# Substitutions in a minibinder against a Polaribacter DUF4174 protein

Target, a DUF4174 domain-containing protein from Polaribacter (possibly one domain of it): MVFIGQNIEKHQWKHRVLLIFTDDKNADDFKDQIKVLSKEKEGLVERKLGVYQFTKNDFRVDFNEVWTSSNSLHRKYVNINDSFKVLLLGLDGGVKLEQNKVLSLEKLFTIIDGMPMRRSELKRKN

Starting minibinder, 70 residues: MSELEKFRERFIEFGKKKGKTREEMESIFEKHKDELESHFGDFLDETKGNPTEELYEEFLQALFDIFGNQ

Modelled complex:
Amino acid sequence: MVFIGQNIEKHQWKHRVLLIFTDDKNADDFKDQIKVLSKEKEGLVERKLGVYQFTKNDFRVDFNEVWTSSNSLHRKYVNINDSFKVLLLGLDGGVKLEQNKVLSLEKLFTIIDGMPMRRSELKRKN
Amino acid sequence: MSELEKFRERFIEFGKKKGKTREEMESIFEKHKDELESHFGDFLDETKGNPTEELYEEFLQALFDIFGNQ
Repeated sequence: MVFIGQNIEKHQWKHRVLLIFTDDKNADDFKDQIKVLSKEKEGLVERKLGVYQFTKNDFRVDFNEVWTSSNSLHRKYVNINDSFKVLLLGLDGGVKLEQNKVLSLEKLFTIIDGMPMRRSELKRKN
Repeated sequence: MSELEKFRERFIEFGKKKGKTREEMESIFEKHKDELESHFGDFLDETKGNPTEELYEEFLQALFDIFGNQ
């Protein structure tokens, strides 16, 4: 169980991380969140954003169809009354956003593009 | 040697391992000094001044990915 937390910590300075937590894989807000992200996969890759999706019992990485049993990270970030939660971690591993509603691509990209390391990346984009 | 001076040397040595000359890395560092030093300050704050070697190397790689061919 501790391996999930350690895996997230191993992303520090390599990837920004989006964590998506749901009680139910069939919930509308979870499905909407995945649909939103799927529209712009290239934009996620360009921003070095890894996507992790969790229930209480399993998780998957990016958009793989296969779920892996594990749930230690869900308990770390999700309160008893939260049916859905999104967290964004910067390259430094710090939480930059935490909300219980679907995160739009516009909001996601606006937050990432304001991060100091991302601003340096954008100055050299070409 | 100050932490900033150590950082500068480590960034230069990192780039040399990636195939740059010392002169190229010195030029890159001076060209982007304010940004590089600002990111290093943030890195030290986040690690409370005590980063592991693994984390430091990952940070240097992240900087090199951004600045190393600029």

The site on the target had a helical part, comprising Pro116, Met117, Ser120, Glu121, Lys123 and Arg124, and a loop part, comprising Gln12, Trp13, Lys14, Lys48 and Asp92. The binder faced it with helices 2 and 3 and its terminal residue, Gln70.

All structures and outcomes here were computed, so each gain or loss reflects a predicted interface and not an assay. Every variant was made from, and compared with, the parent sequence, meaning the best design up to that point.

## K6E/E46V/L55Q

K6E/E46V/L55Q gave a predicted gain over the starting design. On binder helix 2, Glu46 had placed its negative charge close to target Asp92. Valine kept that contact without the charge, which plausibly relieved a repulsion. On helix 3, Leu55 had rested against target Gln12 and Trp13, which Gln55 only grazed, while position 6 on helix 1 had no persistent target contact before or after. The gain could not be assigned to one substitution, and all three were carried forward as the new parent sequence.

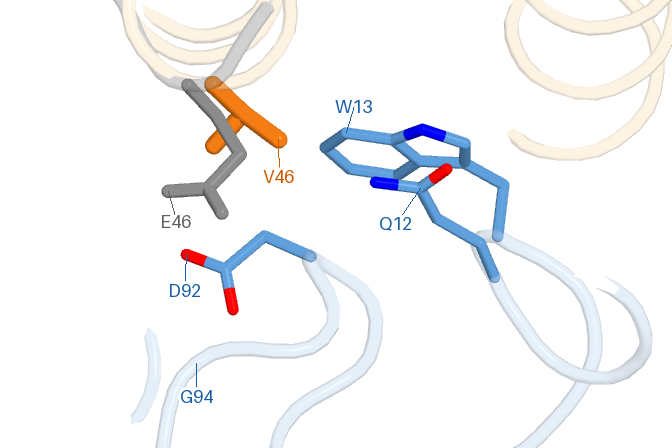
E46V, with the old side chain in gray, the new one in orange, and target Gln12, Trp13, Asp92 and Gly94 in blue. Each close-up shows one of several predicted models, with close polar atoms joined by dashes; only those that persist from model to model count as bonds in the text.

## H32E/V46R/I66D

H32E/V46R/I66D produced a large predicted loss, and the binder could no longer be placed reliably. In the parent sequence, His32 hydrogen-bonded to target Arg124, Val46 touched target Asp92, and Ile66 on helix 3 lay across target Met117, Ser120 and Glu121. Glu32 and Arg46 offered complementary charges, but Asp66 would have put an acid beside a methionine and a glutamate, one possible source of the loss.

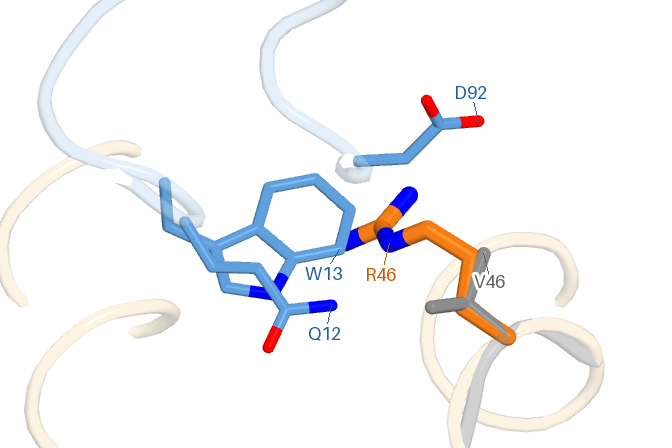
V46R laid onto the parent pose, near target Gln12, Trp13 and Asp92.

## H39T/V46N/I66Q

With H39T/V46N/I66Q, the predicted loss was large. Binder His39, on helix 2, had both covered target Pro116 and Met117 and hydrogen-bonded to Ser120, and threonine was probably too short to do both. The other substitutions replaced hydrophobic interface side chains with amides, which are costly to bury without partners. No dependable complex emerged to distinguish these effects.

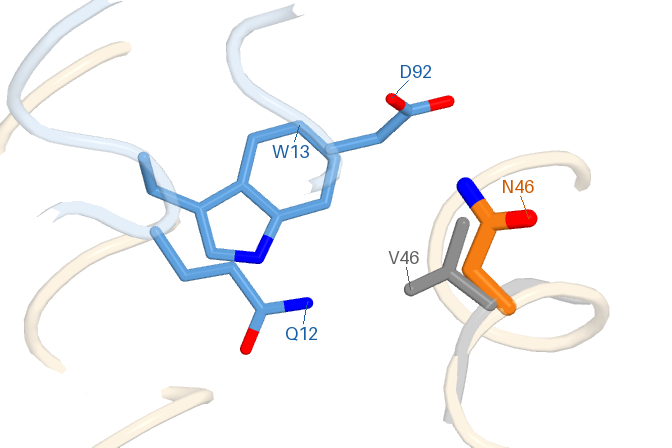
V46N superimposed on the parent pose, with target Gln12, Trp13 and Asp92.

## V46I/F59L/D65E

V46I/F59L/D65E led to a large predicted loss and an uncertain binding mode. Binder Phe59, on helix 3, had sat against target Trp13, and leucine may have offered too little surface to that broad indole ring. Ile46 also added bulk near target Asp92, while Glu65 lengthened a side chain that had scarcely reached target Lys48. Substitutions that looked conservative were not tolerated together.

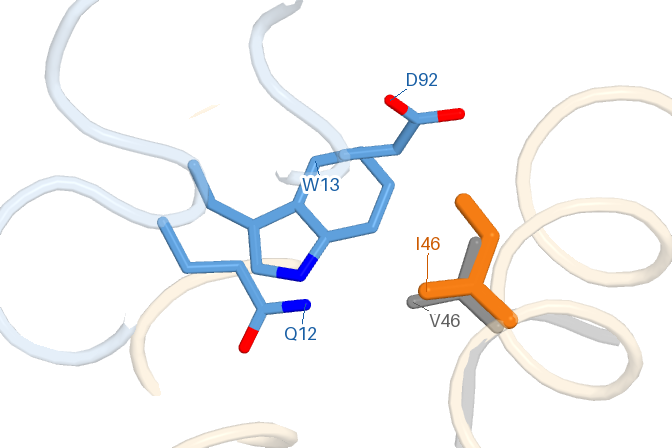
V46I on the parent pose, beside target Gln12, Trp13 and Asp92.

## E35L/A62S/F67M

For E35L/A62S/F67M, the result was a large predicted loss, with no trustworthy placement. Binder Glu35, on helix 2, had hydrogen-bonded to target Ser120 and formed salt bridges with Lys123 and Arg124, none of which leucine can do. On helix 3, Ser62 added polarity where alanine had met target Trp13, and Met67 replaced the ring lying against target Ser120 and Arg124. Any of these could have contributed.

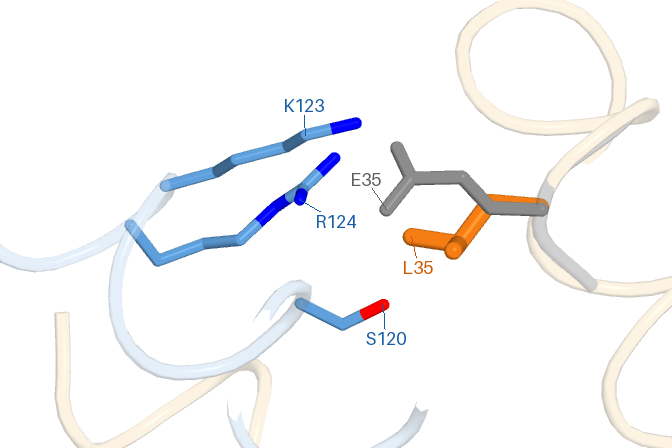
E35L overlaid on the parent pose, facing target Ser120, Lys123 and Arg124.

## E35D/A62T/L63H

The E35D/A62T/L63H variant showed a large predicted loss. Binder Asp35 kept the charge but had less reach toward target Ser120, Lys123 and Arg124. Thr62 added a branch beside target Trp13, and His63 put a polar ring where leucine had met target Met117. Poorer reach and poorer hydrophobic fit were both plausible, but the modelled complex was too uncertain to show either.

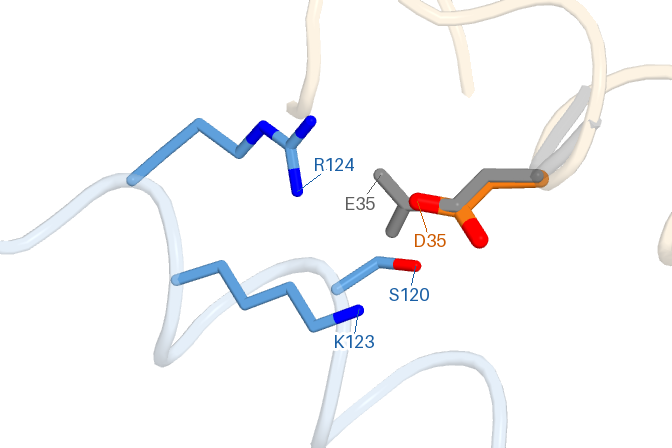
E35D placed on the parent pose, with target Ser120, Lys123 and Arg124.

## Q70D

Q70D left the prediction essentially unchanged. The binder's last residue stayed against target Arg124 and, as aspartate, added a salt bridge to it, while binder Ala62 lost its contact with target Trp13. An ion pair at a chain end may be worth little because of mobility and competition from water. The substitution was not carried forward.

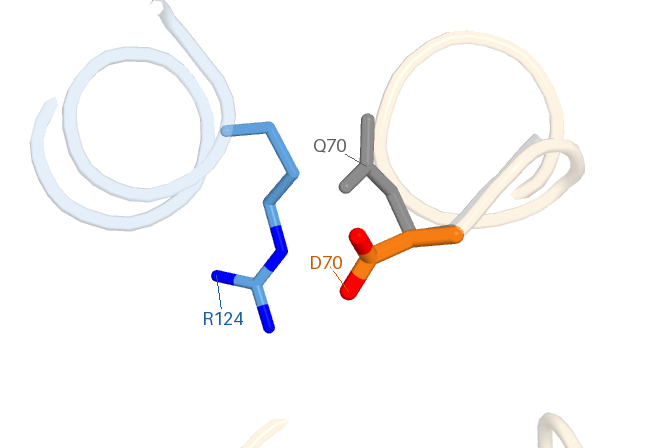
Q70D beside target Arg124.

## H32Y/E58Y/Q70E

H32Y/E58Y/Q70E came out about level with the parent sequence. Binder Tyr32 leaned on target Arg124 in place of the histidine's hydrogen bond, and Glu70 only brushed that arginine. On helix 3, Tyr58 kept contact with target Lys14 but gave up the glutamate's salt bridge. Opposing effects may have cancelled, so the result did not show that each substitution was neutral. The parent sequence was retained.

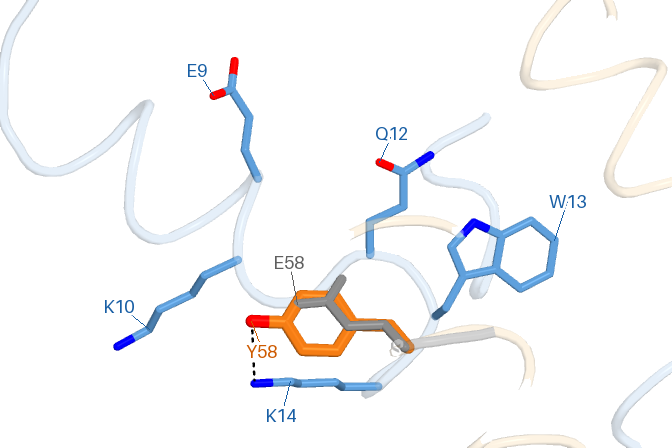
E58Y among target Glu9, Lys10, Gln12, Trp13 and Lys14.

## F59E/L63S/D65Q

F59E/L63S/D65Q brought a large predicted loss, leaving no credible docking arrangement. Binder Phe59 and Leu63 had supplied hydrophobic partners for target Trp13 and Met117, respectively, and a carboxylate and a small hydroxyl group were probably poor replacements. Gln65 also removed a charge near target Lys48, although that contact had been marginal.

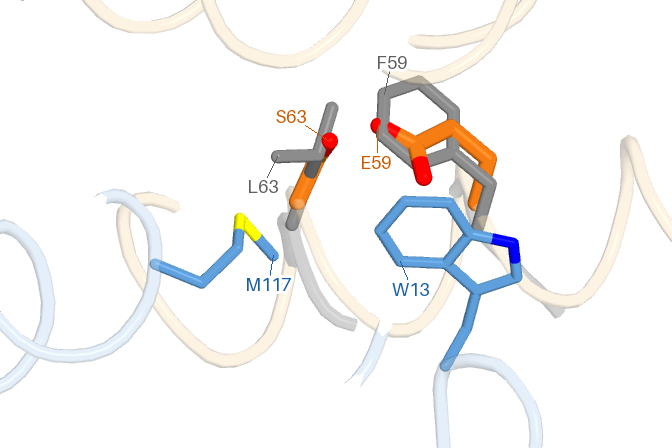
F59E and L63S laid onto the parent pose, opposite target Trp13 and Met117.

## F67Y

The single substitution F67Y caused a large predicted loss. Binder Phe67 had rested against target Ser120 and Arg124. Tyrosine kept the arginine contact and hydrogen-bonded to the serine instead, and binder His32 gained packing against the arginine. These contacts did not explain the loss. The hydroxyl may have been costly to accommodate, and an extra hydrogen bond was evidently no assurance of a better prediction.

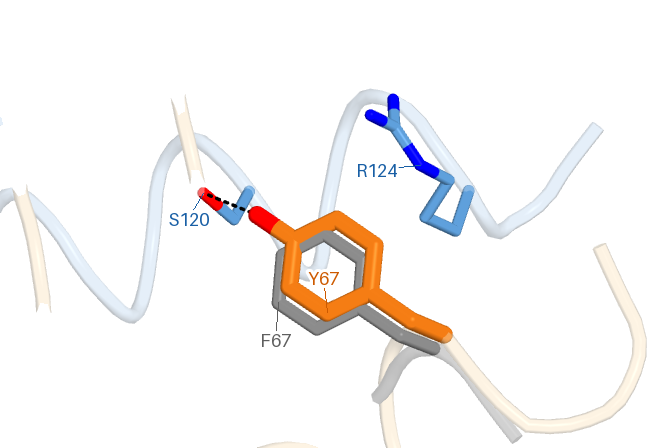
F67Y with target Ser120 and Arg124.

## D42N/E58R/F59W

D42N/E58R/F59W registered a large predicted loss, and its position on the target was unresolved. Arg58 put a positive charge where the binder had formed a salt bridge with target Lys14, and Trp59 may have been too bulky for the phenylalanine's place against target Trp13. Binder Asp42, on helix 2, had only skimmed target Pro116, though its replacement could not be excluded as a cause.

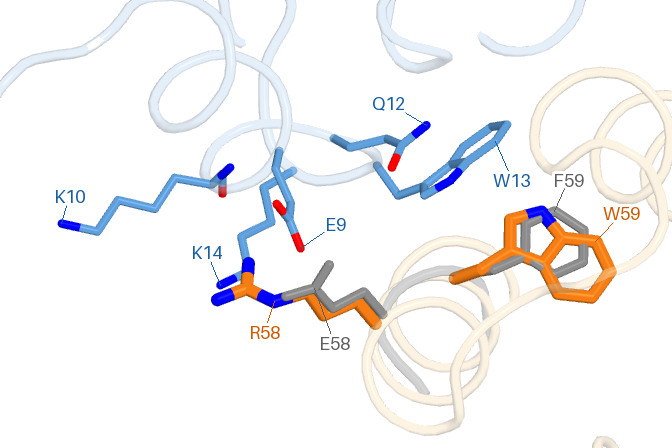
E58R and F59W on the parent pose, near target residues including Trp13 and Lys14.

## E58Y

On its own, E58Y gave a large predicted loss, with no reliable bound structure. It removed the binder carboxylate that paired with target Lys14. However, H32Y/E58Y/Q70E had lacked the same salt bridge and stayed level, so the missing ion pair was not a sufficient explanation. The effect of Tyr58 appeared to depend on the accompanying substitutions, in a way the contacts did not reveal.

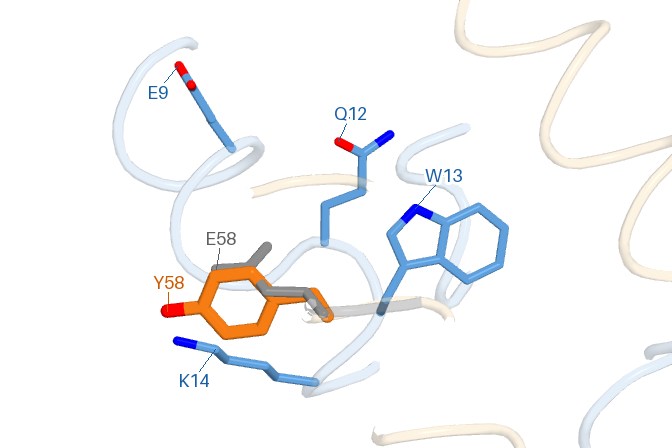
E58Y superimposed on the parent pose, with target Glu9, Gln12, Trp13 and Lys14.

## V46L

V46L resulted in a predicted loss. Binder Leu46 still touched target Asp92, as valine had, but binder Glu58 lost its packing against target Lys14. The longer side chain may have shifted how the binder sat against the target loops. Since both residues are nonpolar, the comparison suggested that size or branching mattered at position 46.

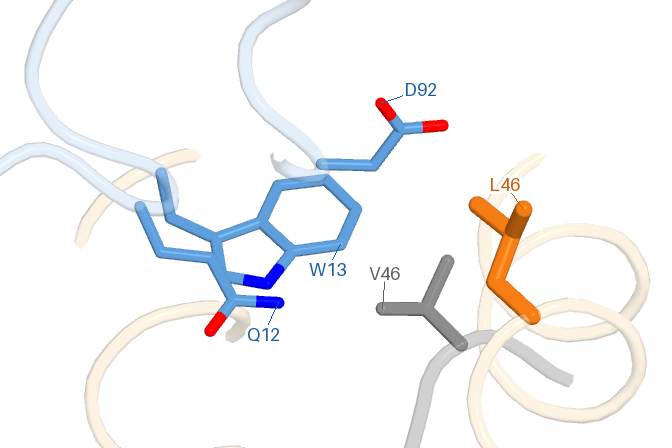
V46L near target Gln12, Trp13 and Asp92.

## E58D

E58D yielded a predicted gain. Binder Asp58 kept both the close contact and the salt bridge with target Lys14, using one methylene less. Elsewhere, binder Gln55 gained a hydrogen bond to target Gln12 and binder Asp65 a salt bridge with target Lys48, while binder Ala62 drew back from target Trp13. The shorter acid may have let helix 3 settle into better polar pairing with the target loops. This variant became the parent sequence.

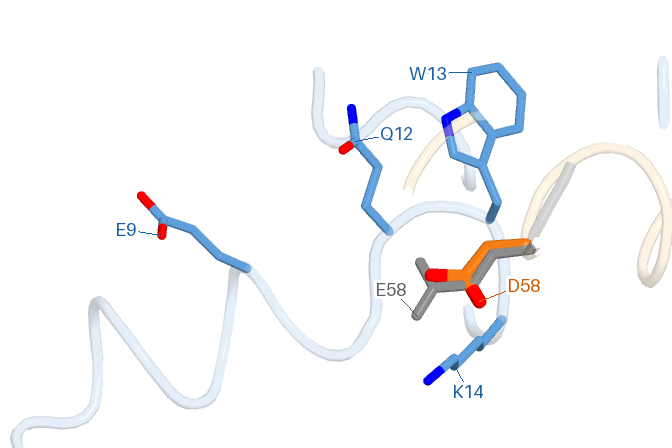
E58D with target Glu9, Gln12, Trp13 and Lys14.

## H32Q/A62M/F67H

Against the new parent sequence, H32Q/A62M/F67H showed a large predicted loss and could not be docked with confidence. Binder Ala62 had only lightly touched target Trp13 and Met117, but that did not necessarily leave room for methionine. His67 made the ring against target Ser120 and Arg124 more polar, and Gln32 altered a hydrogen-bond partner of that arginine. Their separate costs were unknown.

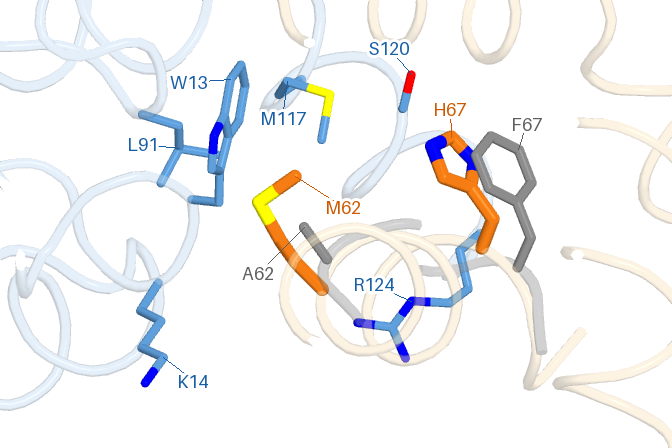
A62M and F67H among target residues including Trp13, Met117, Ser120 and Arg124.

## E35Q

For E35Q, the predicted loss was large. Binder Gln35 preserved the hydrogen bond to target Ser120 but lost the salt bridges with Lys123 and Arg124. Target Arg124 also lost its hydrogen bond with binder His32 and its contact with binder Phe67. New contacts did not compensate: binder Asp58 met target Trp13, and binder Asp65 made a backbone hydrogen bond with the arginine. Because glutamine nearly matches glutamate in shape, the result pointed to the charge, which may have held the arginine in place for its other partners.

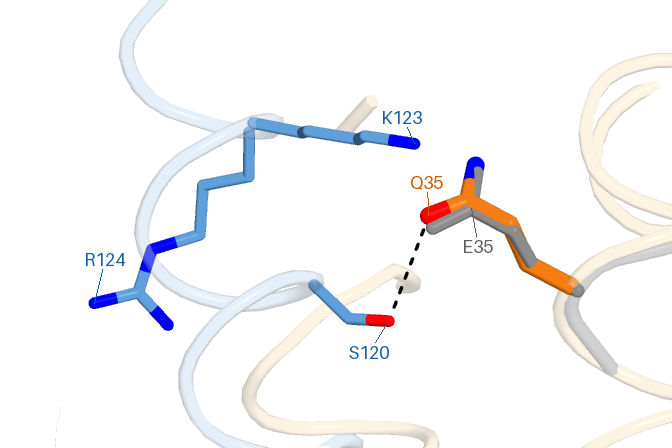
E35Q facing target Ser120, Lys123 and Arg124.

## H39M

H39M incurred a large predicted loss, and no well-defined complex remained. Binder His39 had combined contact with target Pro116 and Met117 with a hydrogen bond to Ser120. Methionine could supply nonpolar surface, but neither a flat ring nor comparable hydrogen bonding. The position probably depended on one or both of those features, consistent with the earlier variant containing Thr39.

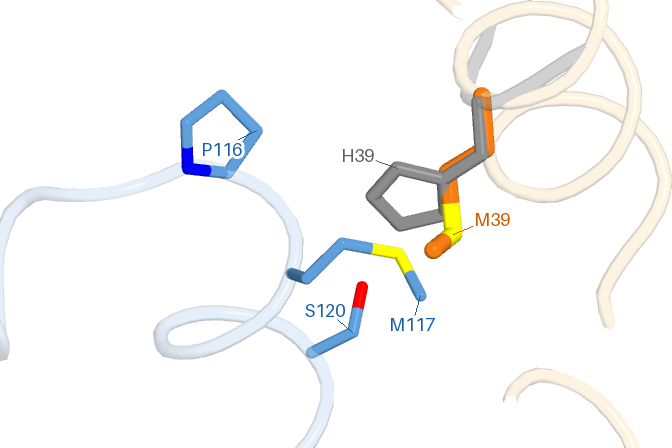
H39M overlaid on the parent pose, beside target Pro116, Met117 and Ser120.

## D42N/A62G/F67H

D42N/A62G/F67H returned a large predicted loss, without a convincing placement. Binder Asp42 had been in only faint contact with target Pro116, as had binder Ala62 with target Trp13 and Met117. Glycine could nevertheless have destabilized helix 3, and His67 again replaced the phenyl ring against target Ser120 and Arg124. None of these substitutions was examined alone.

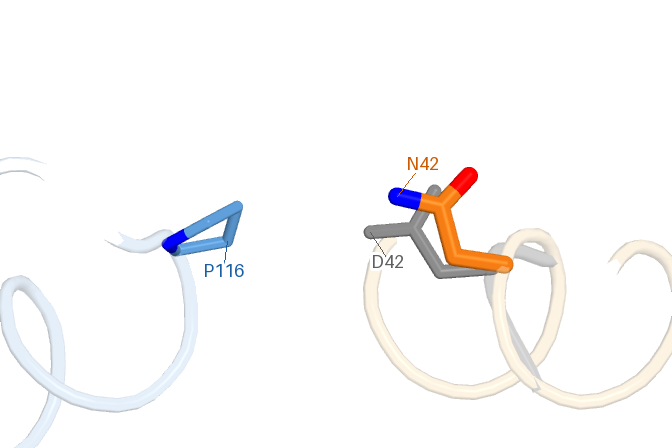
D42N on the parent pose, next to target Pro116.

## E35K/D42V/V46N

With E35K/D42V/V46N came a large predicted loss and an undetermined binding mode. Binder Lys35 reversed the charge facing target Lys123 and Arg124, a likely penalty given the result of merely neutralizing it. Asn46 added polarity where valine now lay against target Trp13 and Asp92, and Val42 put a weak helix former near target Pro116, so the loss may have been shared.

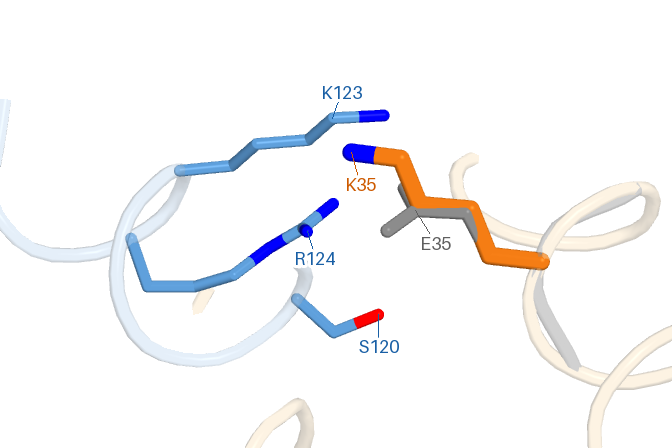
E35K laid onto the parent pose, opposite target Ser120, Lys123 and Arg124.

## The best design and what the predictions favored

The best design carried K6E/E46V/L55Q/E58D. It showed a large predicted gain over the start, and its interface was modelled with confidence.

Final sequence: MSELEEFRERFIEFGKKKGKTREEMESIFEKHKDELESHFGDFLDVTKGNPTEEQYEDFLQALFDIFGNQ

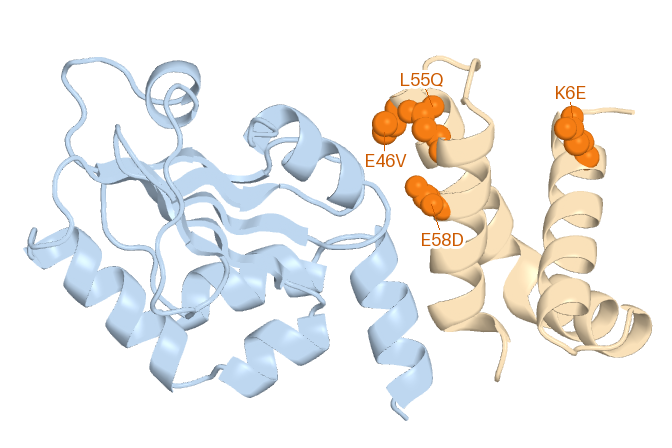
The whole final complex, with the target in pale blue, the binder in pale orange and the side chains that differ from the start as orange spheres.

Against the helical part of the target, the predictions favored glutamate at binder position 35 to pair with target Lys123 and Arg124, histidine at 39 to cover target Pro116 and Met117 while bonding to Ser120, and phenylalanine at 67 against target Ser120 and Arg124. Single substitutions supported each of these preferences. Binder Phe59, Leu63 and Ile66 formed a hydrophobic face over target Trp13 and Met117, although the case for keeping them came only from combined substitutions.

Against the target loops, the favored residue at binder position 58 was a short acid facing target Lys14. With it, binder Gln55 paired with target Gln12, and binder Asp65 with target Lys48. At binder position 46, beside target Trp13 and Asp92, compact valine was preferred to leucine. Terminal position 70 accepted glutamine or aspartate about equally.

The predictions argued against neutralizing binder Glu35, exchanging His39 for methionine or adding a hydroxyl to Phe67. Less directly, they disfavored an acid beside target Asp92, polar residues on the hydrophobic face of helix 3, and replacement of binder Ala62. Overall, they favored complementary charges on side chains of suitable length, arranged around an intact hydrophobic patch.